How does an antibody grip a surface where charged side chains, exposed backbone and a few greasy residues lie side by side? Polar groups that give up water need new partners, while nonpolar ones need a close fit. That is the problem posed by this site on a glutaredoxin from an unclassified Mesorhizobium.

Our target: MRKIEIYGRQGCTPCANAKKFCAEHGFNFVYRDVIEDPQARAEMLARNPKATTVPQIFIGDTLVGGYAELSGRPLNELQQMIGE

Our starting antibody Fv: VH: QVQLVQSGAEVKKPGASVKVSCKASGYTFTDHYIHWVRQAPGQGLEWMGTINPKSDTTNYAQKFQGRVSMTRDTSTSTVYMELSSLRYEDTAVYYCARQGEPPPKRGGYTIGVSLEYWGQGTLVTVSS VL: QSVLTQPASVSGSPGQSITISCTGTSSDVGVSFLVSWYQQHPGKAPKLMIYEDSKRASGVSSRFSGSKSGNTASLTISGLQAEDEADYYCFSDTVNPPYVFGGGTKLTVL

Co-folded model of the target and the binder:
Amino acid sequence: MRKIEIYGRQGCTPCANAKKFCAEHGFNFVYRDVIEDPQARAEMLARNPKATTVPQIFIGDTLVGGYAELSGRPLNELQQMIGE
Amino acid sequence: QVQLVQSGAEVKKPGASVKVSCKASGYTFTDHYIHWVRQAPGQGLEWMGTINPKSDTTNYAQKFQGRVSMTRDTSTSTVYMELSSLRYEDTAVYYCARQGEPPPKRGGYTIGVSLEYWGQGTLVTVSS
Amino acid sequence: QSVLTQPASVSGSPGQSITISCTGTSSDVGVSFLVSWYQQHPGKAPKLMIYEDSKRASGVSSRFSGSKSGNTASLTISGLQAEDEADYYCFSDTVNPPYVFGGGTKLTVL
């Protein structure tokens, strides 16, 4: 069962919306602040070297994108990506 | 009218510590990262670290690890930078700066940091 | 030494355009290289001029523009005026190691 990883920052409305979306649908997620946590920043850029914005959202090793991409996917597709 | 007002100049001896304050006003204090930057006389700008006032989480430049401590007091909207084991080369103007919040683009916020509002600076002189 | 290299000084005459460079090596910058630029007059705090490579901060004259190509960011000042005489710093948090100012460039208006 894969978790959702959200790379974000404080004051980022779509980052907060991604967390809320996951909580509302009962999806387990981990949130990493890329300003305060240099390891999180390095990991995000290693996983998506072209990232210029947050949120960056992953399910397992798969880049989903930002909030619009997460919330715009059919829920059954997200559930298949998580593996439950 | 974001303002960052820093404490006054200090003179310290080598081996001492200094604690510089930065009082924020004109915005919601816990919503924005604060960075510390110093500048030795005649030299360039040097980033020291950042604090997230909401979480109290800090990230320090490797050069200052073990000597710097950044803290905040949310009740007074104030951040502090303390530098210990002072040396002559620590003589500098110390600035606090609030991270900028550019408008979102395509539902995201830039990962790039900009330092939009600056305190007036605090001169710390280390001398015998 | 900073991982971001700026010329120590540049000069220009009133009305001319000048460009200040800020260059990292390929090993120190990634594809997400993002730069902001700061102006500092003597005895004053720095002032944010450009963020995200090319976006002007609020209240900054359109005479200031930023660009980036590969490992080099550039600040261009057109219609040079006496008040532009200052030190200019680039800054990036997406370089390695992160959170780095360039060494600074003294602009003289002759």
């Amino acid at each position: 069962m894969r978790k959702i990883e959200i790379y974000g920052r404080q004051g980022c409305t779509p980052c907060a919306n991604a967390k809320k979306f996951c909580a509302e649908h009962g999806f387990n997620f981990v949130y990493r602040d890329v300003i305060e946590d240099p390891q999180a920043r390095a990991e995000m850029l290693a996983r998506n070297p072209k990232a210029t914005t947050v949120p960056q959202i992953f399910i397992g090793d798969t880049l989903v994108g930002g909030y619009a991409e997460l919330s715009g996917r059919p829920l059954n597709e997200l559930q298949q990506m998580i593996g439950e | 009218q974001v303002q960052l007002v820093q404490s006054g100049a200090e003179v310290k001896k080598p081996g001492a510590s200094v604690k510089v304050s930065c009082k924020a006003s004109g915005y919601t204090f816990t919503d924005h990262y604060i960075h510390w930057v110093r500048q030795a006389p005649g030299q360039g700008l040097e980033w020291m670290g950042t604090i997230n006032p909401k979480s109290d989480t800090t990230n320090y430049a490797q050069k200052f690890q073990g000597r710097v401590s950044m803290t905040r007091d949310t009740s007074t909207s104030t951040v502090y930078m303390e530098l210990s084991s002072l040396r002559y080369e620590d003589t500098a103007v110390y600035y606090c700066a609030r991270q900028g919040e550019p408008p979102p683009k395509r539902g995201g916020y830039t990962i790039g940091v900009s330092l939009e509002y600056w305190g007036q600076g605090t001169l710390v002189t280390v001398s015998s | 030494q900073s991982v971001l290299t700026q010329p120590a000084s540049v000069s220009g005459s009133p009305g001319q355009s000048i460009t200040i460079s800020c260059t990292g090596t390929s090993s120190d910058v990634g594809v997400s290289f993002l730069v902001s630029w700061y102006q500092q007059h003597p005895g004053k705090a720095p002032k944010l001029m450009i963020y995200e490579d090319s976006k002007r901060a609020s209240g900054v004259s359109s005479r200031f523009s930023g660009s980036k190509s590969g490992n080099t960011a550039s600040l261009t000042i057109s219609g040079l005026q006496a008040e532009d005489e200052a030190d200019y710093y680039c800054f990036s948090d997406t370089v390695n190691p992160p959170y780095v100012f360039g060494g600074g460039t003294k602009l003289t208006v002759l």

Residues are numbered sequentially along each chain. Every structure and outcome here is computed, with no experiment behind it. Each round edits the best design so far, which we call the parent sequence.

## Round 1

The predicted effect of heavy Tyr33Asp/Ile111Pro on binding is a large reduction. In the parent sequence, Tyr33 hydrogen-bonds to target Gln10 and Asp33, and Ile111 pairs backbones with target Thr52. The variant cannot be placed reliably. Proline lacks an amide hydrogen, and aspartate may repel target Asp33, so either could be responsible.

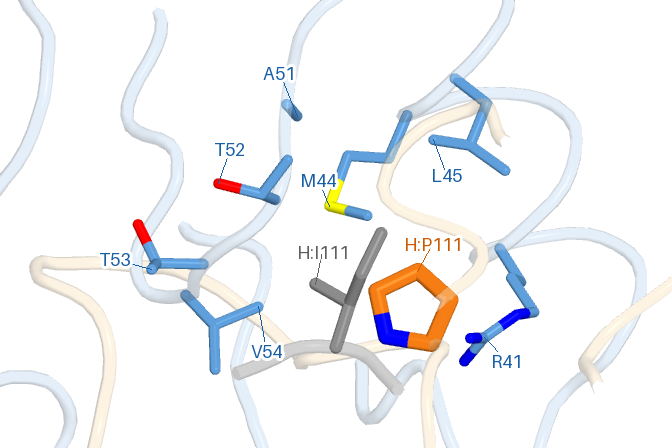
Heavy Ile111Pro overlaid on the earlier pose, old side chain gray and new orange, with target residues including Met44 and Thr52 in blue. The close-ups each come from a single predicted structure, whose polar contacts are dashed; the text follows the consensus of the predictions, so the two can differ.

## Round 2

Light Phe33Tyr roughly matches the parent sequence in the prediction. Neither ring holds a steady target contact, so the added hydroxyl seems to have little to do. We leave it behind.

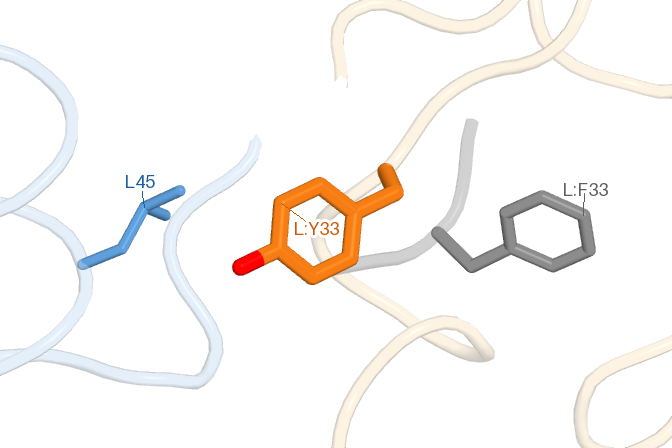
Light Phe33Tyr with target Leu45.

## Round 3

Checked in silico, heavy Thr50Ala looks like a wash. Threonine only grazes target Ile35 and alanine makes no lasting contact, suggesting there is little to lose. Threonine stays.

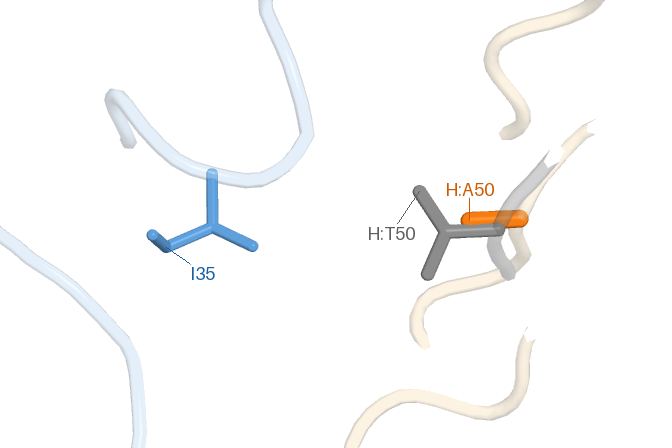
Heavy Thr50Ala with target Ile35.

## Round 4

The modelled effect of heavy Tyr109His is about neutral. Both rings lie against target Cys12, and the backbone bond to target Val54 survives. Histidine trades target Pro14 for Arg9, which also gains a salt bridge from heavy Glu101. These changes may cancel, and we keep tyrosine.

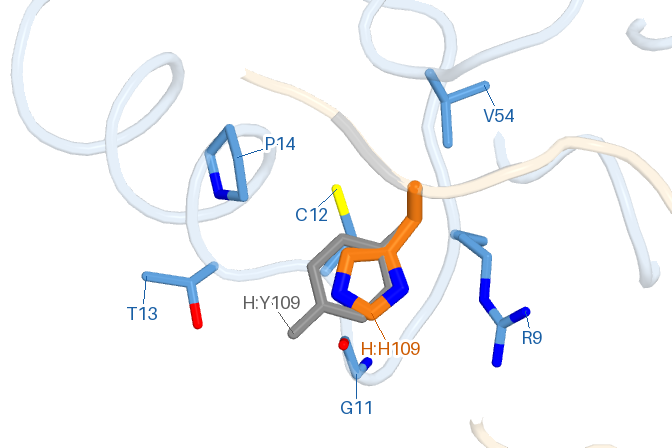
Heavy Tyr109His with target Arg9, Cys12, Pro14 and Val54.

## Round 5

Heavy Tyr33His/Thr57Val is predicted to outperform the parent sequence. Histidine gives up tyrosine's hydrogen bonds and only brushes target Ile35 and Glu36, while valine rests against Glu36 as threonine does. Elsewhere, heavy Asn59 gains a bond to the Glu36 backbone, and heavy Ile111 loses its bond to target Arg41 but reaches Leu45 and Val54. Better seating may explain the gain, though neither edit can claim it alone. Both carry forward.

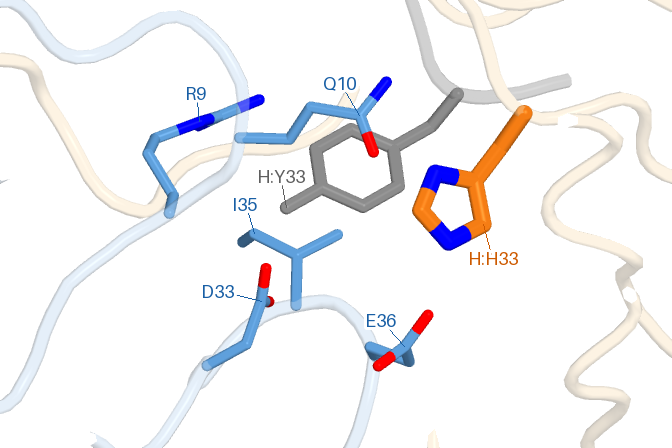
Heavy Tyr33His with target Gln10, Asp33, Ile35 and Glu36.

## Round 6

In silico, heavy Ser114Asn looks like a major downgrade. Neither residue steadily touches the target, yet heavy Ile111 loses target Leu45 and Val54, and heavy Gly112 loses its backbone bond to target Arg9. Perhaps the larger side chain shifts their shared loop, CDR-H3.

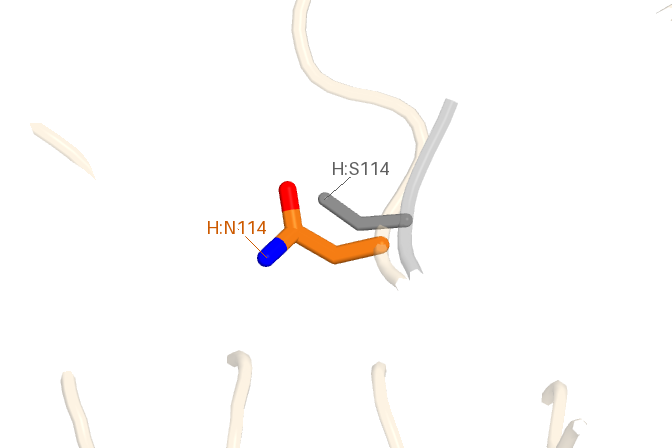
Heavy Ser114Asn, with no target residue near enough to draw.

## Round 7

The expected effect of heavy Ser55Asp/Pro102Asp on binding is a steep drop. Ser55 normally hydrogen-bonds to target Glu36 and Pro102 leans on target Arg9, but the variant has no trustworthy pose. A carboxylate beside Glu36 could be repelled, and removing proline could loosen CDR-H3. We cannot separate the two.

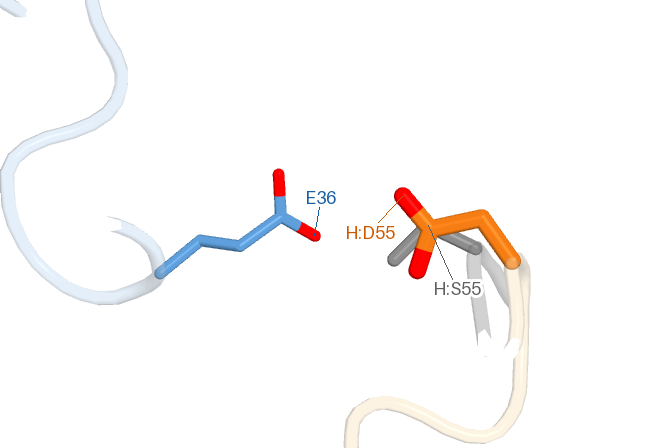
Heavy Ser55Asp overlaid on the earlier pose, with target Glu36.

## Round 8

Heavy Val57Ala with light Asp93Glu falls far short of the parent sequence in the prediction. Alanine hardly reaches target Glu36, which valine covers. Glutamate still touches target Arg41 but loses aspartate's salt bridge. Either change might hurt, and notice that conserving a charge need not conserve its interaction.

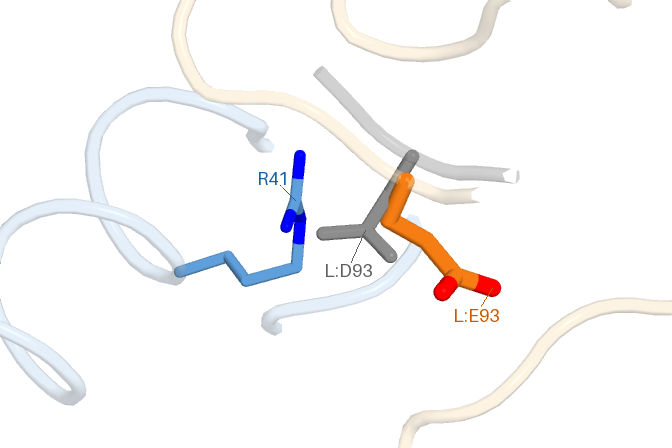
Light Asp93Glu with target Arg41.

## Round 9

Checked computationally, heavy Ile111His looks like a severe downgrade. Isoleucine nestles among target Met44, Leu45, Thr52, Thr53 and Val54, whereas histidine yields no dependable pose. A flat, polar ring probably fits poorly in a niche suited to branched hydrocarbon.

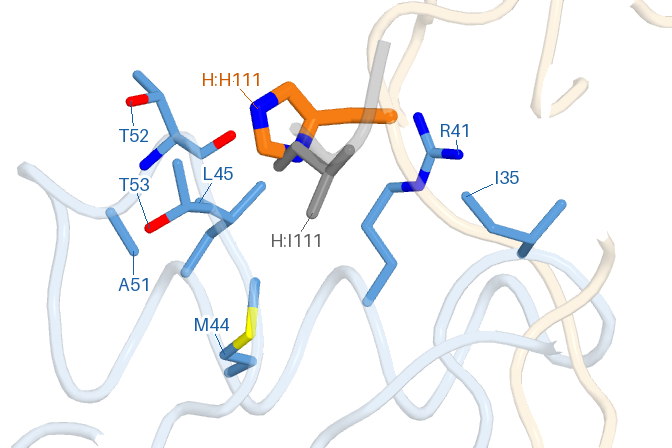
Heavy Ile111His overlaid on the earlier pose, with target Met44, Leu45, Thr52 and Thr53.

## Round 10

The effect of light Ser32Lys on predicted binding is a reduction. Serine skims target Leu45, while lysine settles against target Thr52. Meanwhile, heavy Ile111 and Gly112 lose their respective contacts with target Val54 and Arg9, which may outweigh the addition.

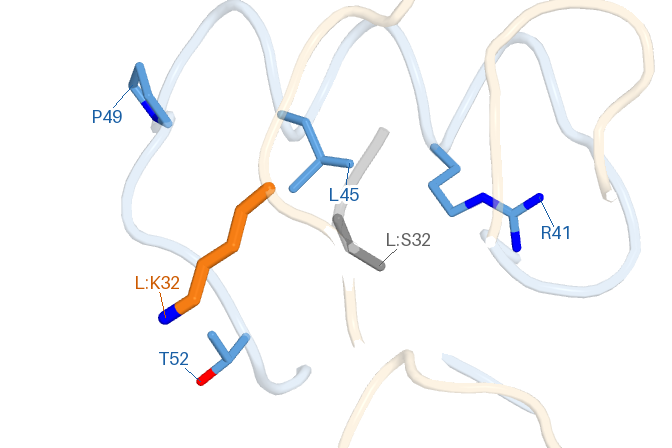
Light Ser32Lys with target Arg41, Leu45, Pro49 and Thr52.

## Round 11

Light Gly30Arg/Leu34Tyr underperforms the parent sequence in the model. Arginine, like glycine, makes only glancing contacts. Tyrosine keeps leucine's packing against target Thr52 and adds a bond to its backbone, but heavy Ile111 loses target Leu45 and Val54. Extra light-chain bulk may be unseating it.

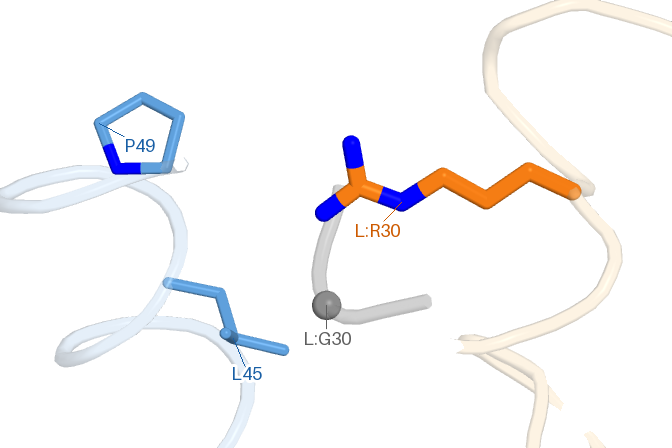
Light Gly30Arg with target Leu45 and Pro49, the old binder overlaid on the new pose.

## Round 12

In silico, heavy Asn52Ser looks like a large step down. Serine still hydrogen-bonds to target Gln10 and Glu36, so local contacts don't explain it. The cost may lie farther away, where heavy Thr30, Gly112 and Val113 let go of target Gln10, Arg9 and Ile35, respectively.

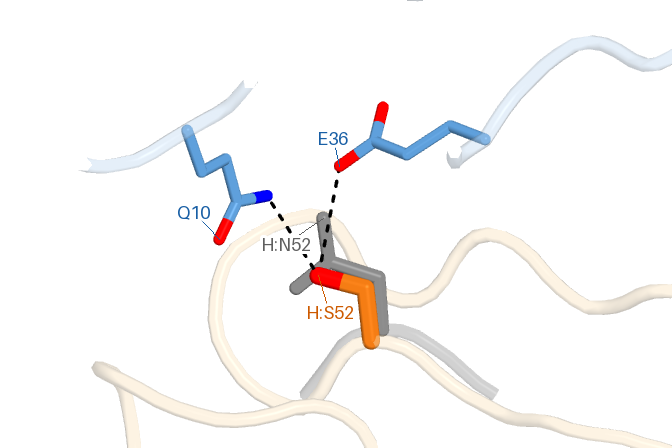
Heavy Asn52Ser with target Gln10 and Glu36.

## Round 13

The computed effect of heavy Val57Thr with light Pro98Glu is a large reduction in binding. The restored threonine adds a hydrogen bond to target Glu36. Glutamate abandons proline's contact with target Pro38, which light Pro97 takes up, and heavy CDR-H3 again loses contacts with target Val54 and Arg9. Neither edit can be singled out.

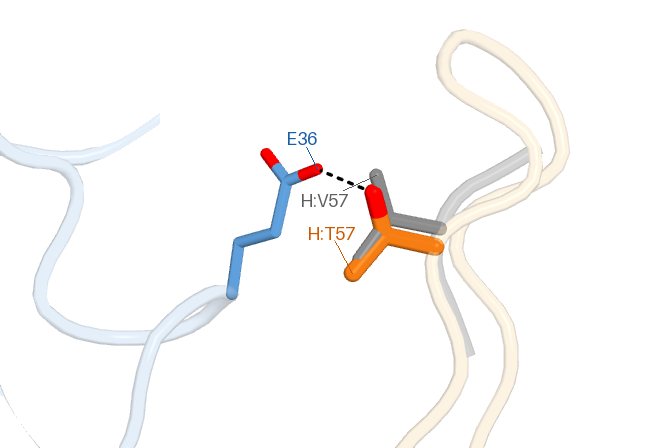
Heavy Val57Thr with target Glu36.

## Round 14

Heavy Gln99Asn is predicted to trail the parent sequence by a wide margin. Glutamine lightly touches target Arg9 and Ile35, and the shorter amide reaches only Arg9. The damage may be indirect, since heavy Ser55 loses its bond to target Glu36 and heavy Ile111 slips off target Val54.

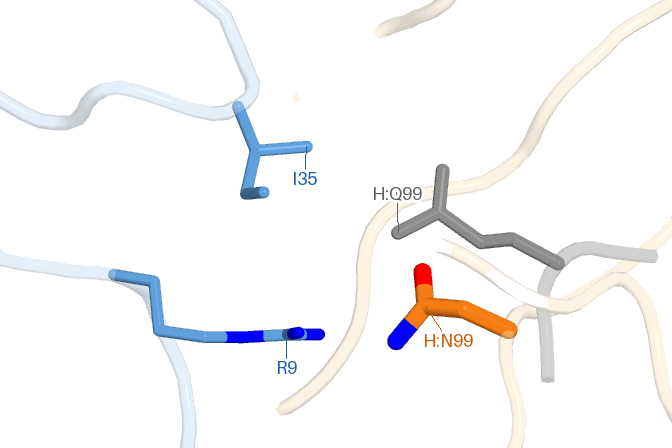
Heavy Gln99Asn with target Arg9 and Ile35.

## Round 15

Checked in silico, heavy Pro103Lys looks like an upgrade. Neither residue makes steady target contact, but heavy Asp31 gains a backbone bond to target Gln10, and heavy His33 closes onto target Ile35 and Glu36. Releasing proline's constraint may help the loops settle. This edit joins the parent sequence.

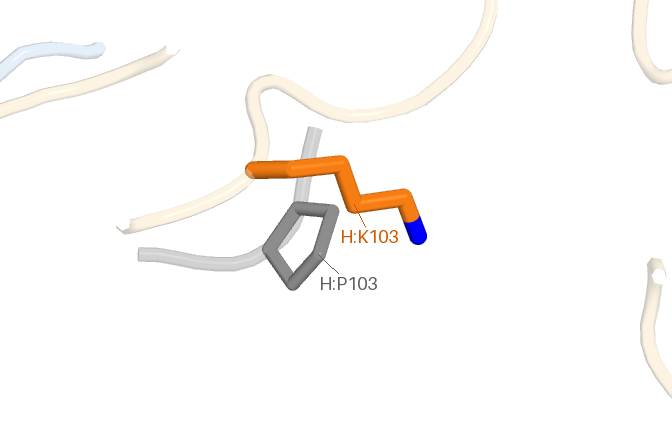
Heavy Pro103Lys, with no target residue near enough to draw.

## Round 16

The predicted effect of heavy Pro102Leu on binding is a sharp reduction. Leucine keeps proline's contact with target Arg9 and adds Gly11, yet the contacts just gained by heavy Asp31 and His33 disappear. This proline may shape the loop, which would also fit round 7, and it stays.

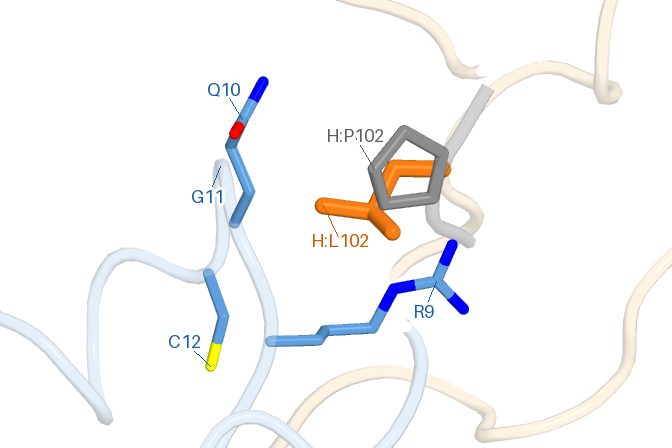
Heavy Pro102Leu with target Arg9, Gln10, Gly11 and Cys12.

## What this target wants

The best design carries heavy Tyr33His/Thr57Val/Pro103Lys. Its interface is modelled with confidence, and it is predicted to bind far better than the start.

Its sequence: VH: QVQLVQSGAEVKKPGASVKVSCKASGYTFTDHHIHWVRQAPGQGLEWMGTINPKSDVTNYAQKFQGRVSMTRDTSTSTVYMELSSLRYEDTAVYYCARQGEPKPKRGGYTIGVSLEYWGQGTLVTVSS VL: QSVLTQPASVSGSPGQSITISCTGTSSDVGVSFLVSWYQQHPGKAPKLMIYEDSKRASGVSSRFSGSKSGNTASLTISGLQAEDEADYYCFSDTVNPPYVFGGGTKLTVL

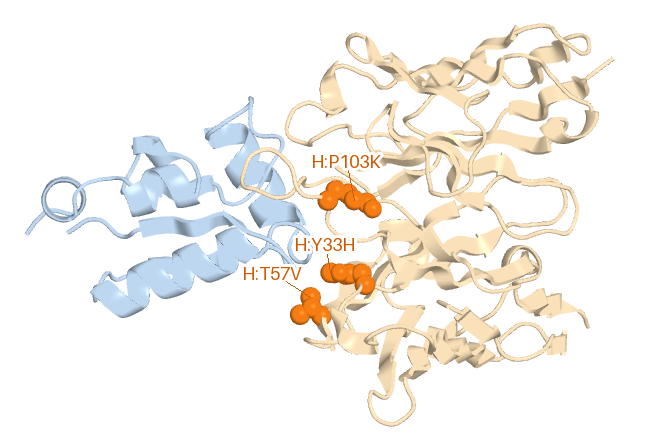
The whole final complex, target pale blue and binder pale orange, with side chains changed from the start as orange spheres.

The predictions favor a branched hydrophobic residue at heavy 111, seated against target Met44, Leu45 and Val54. Around it, the backbones of heavy 109 to 112 bond to target Val54, Thr52 and Arg9, and either tyrosine or histidine serves at heavy 109.

Along target Gln10, Ile35 and Glu36, they favor neutral hydrogen-bonding partners, heavy Asn52, Ser55 and Asn59, together with the heavy His33 and Val57 pair. On the light chain, Asp93 and Tyr99 meet target Arg41, and Pro98 meets target Pro38.

They argue against a polar ring at heavy 111, against extra bulk at light 32 or at light 30 and 34 together, and, less certainly, against new acids near target Glu36. Loop shape seems to matter too: heavy Gln99, Pro102 and Ser114 are best left alone, while heavy 103 does better with lysine than proline. So judge each added contact by what happens to the rest of the predicted interface.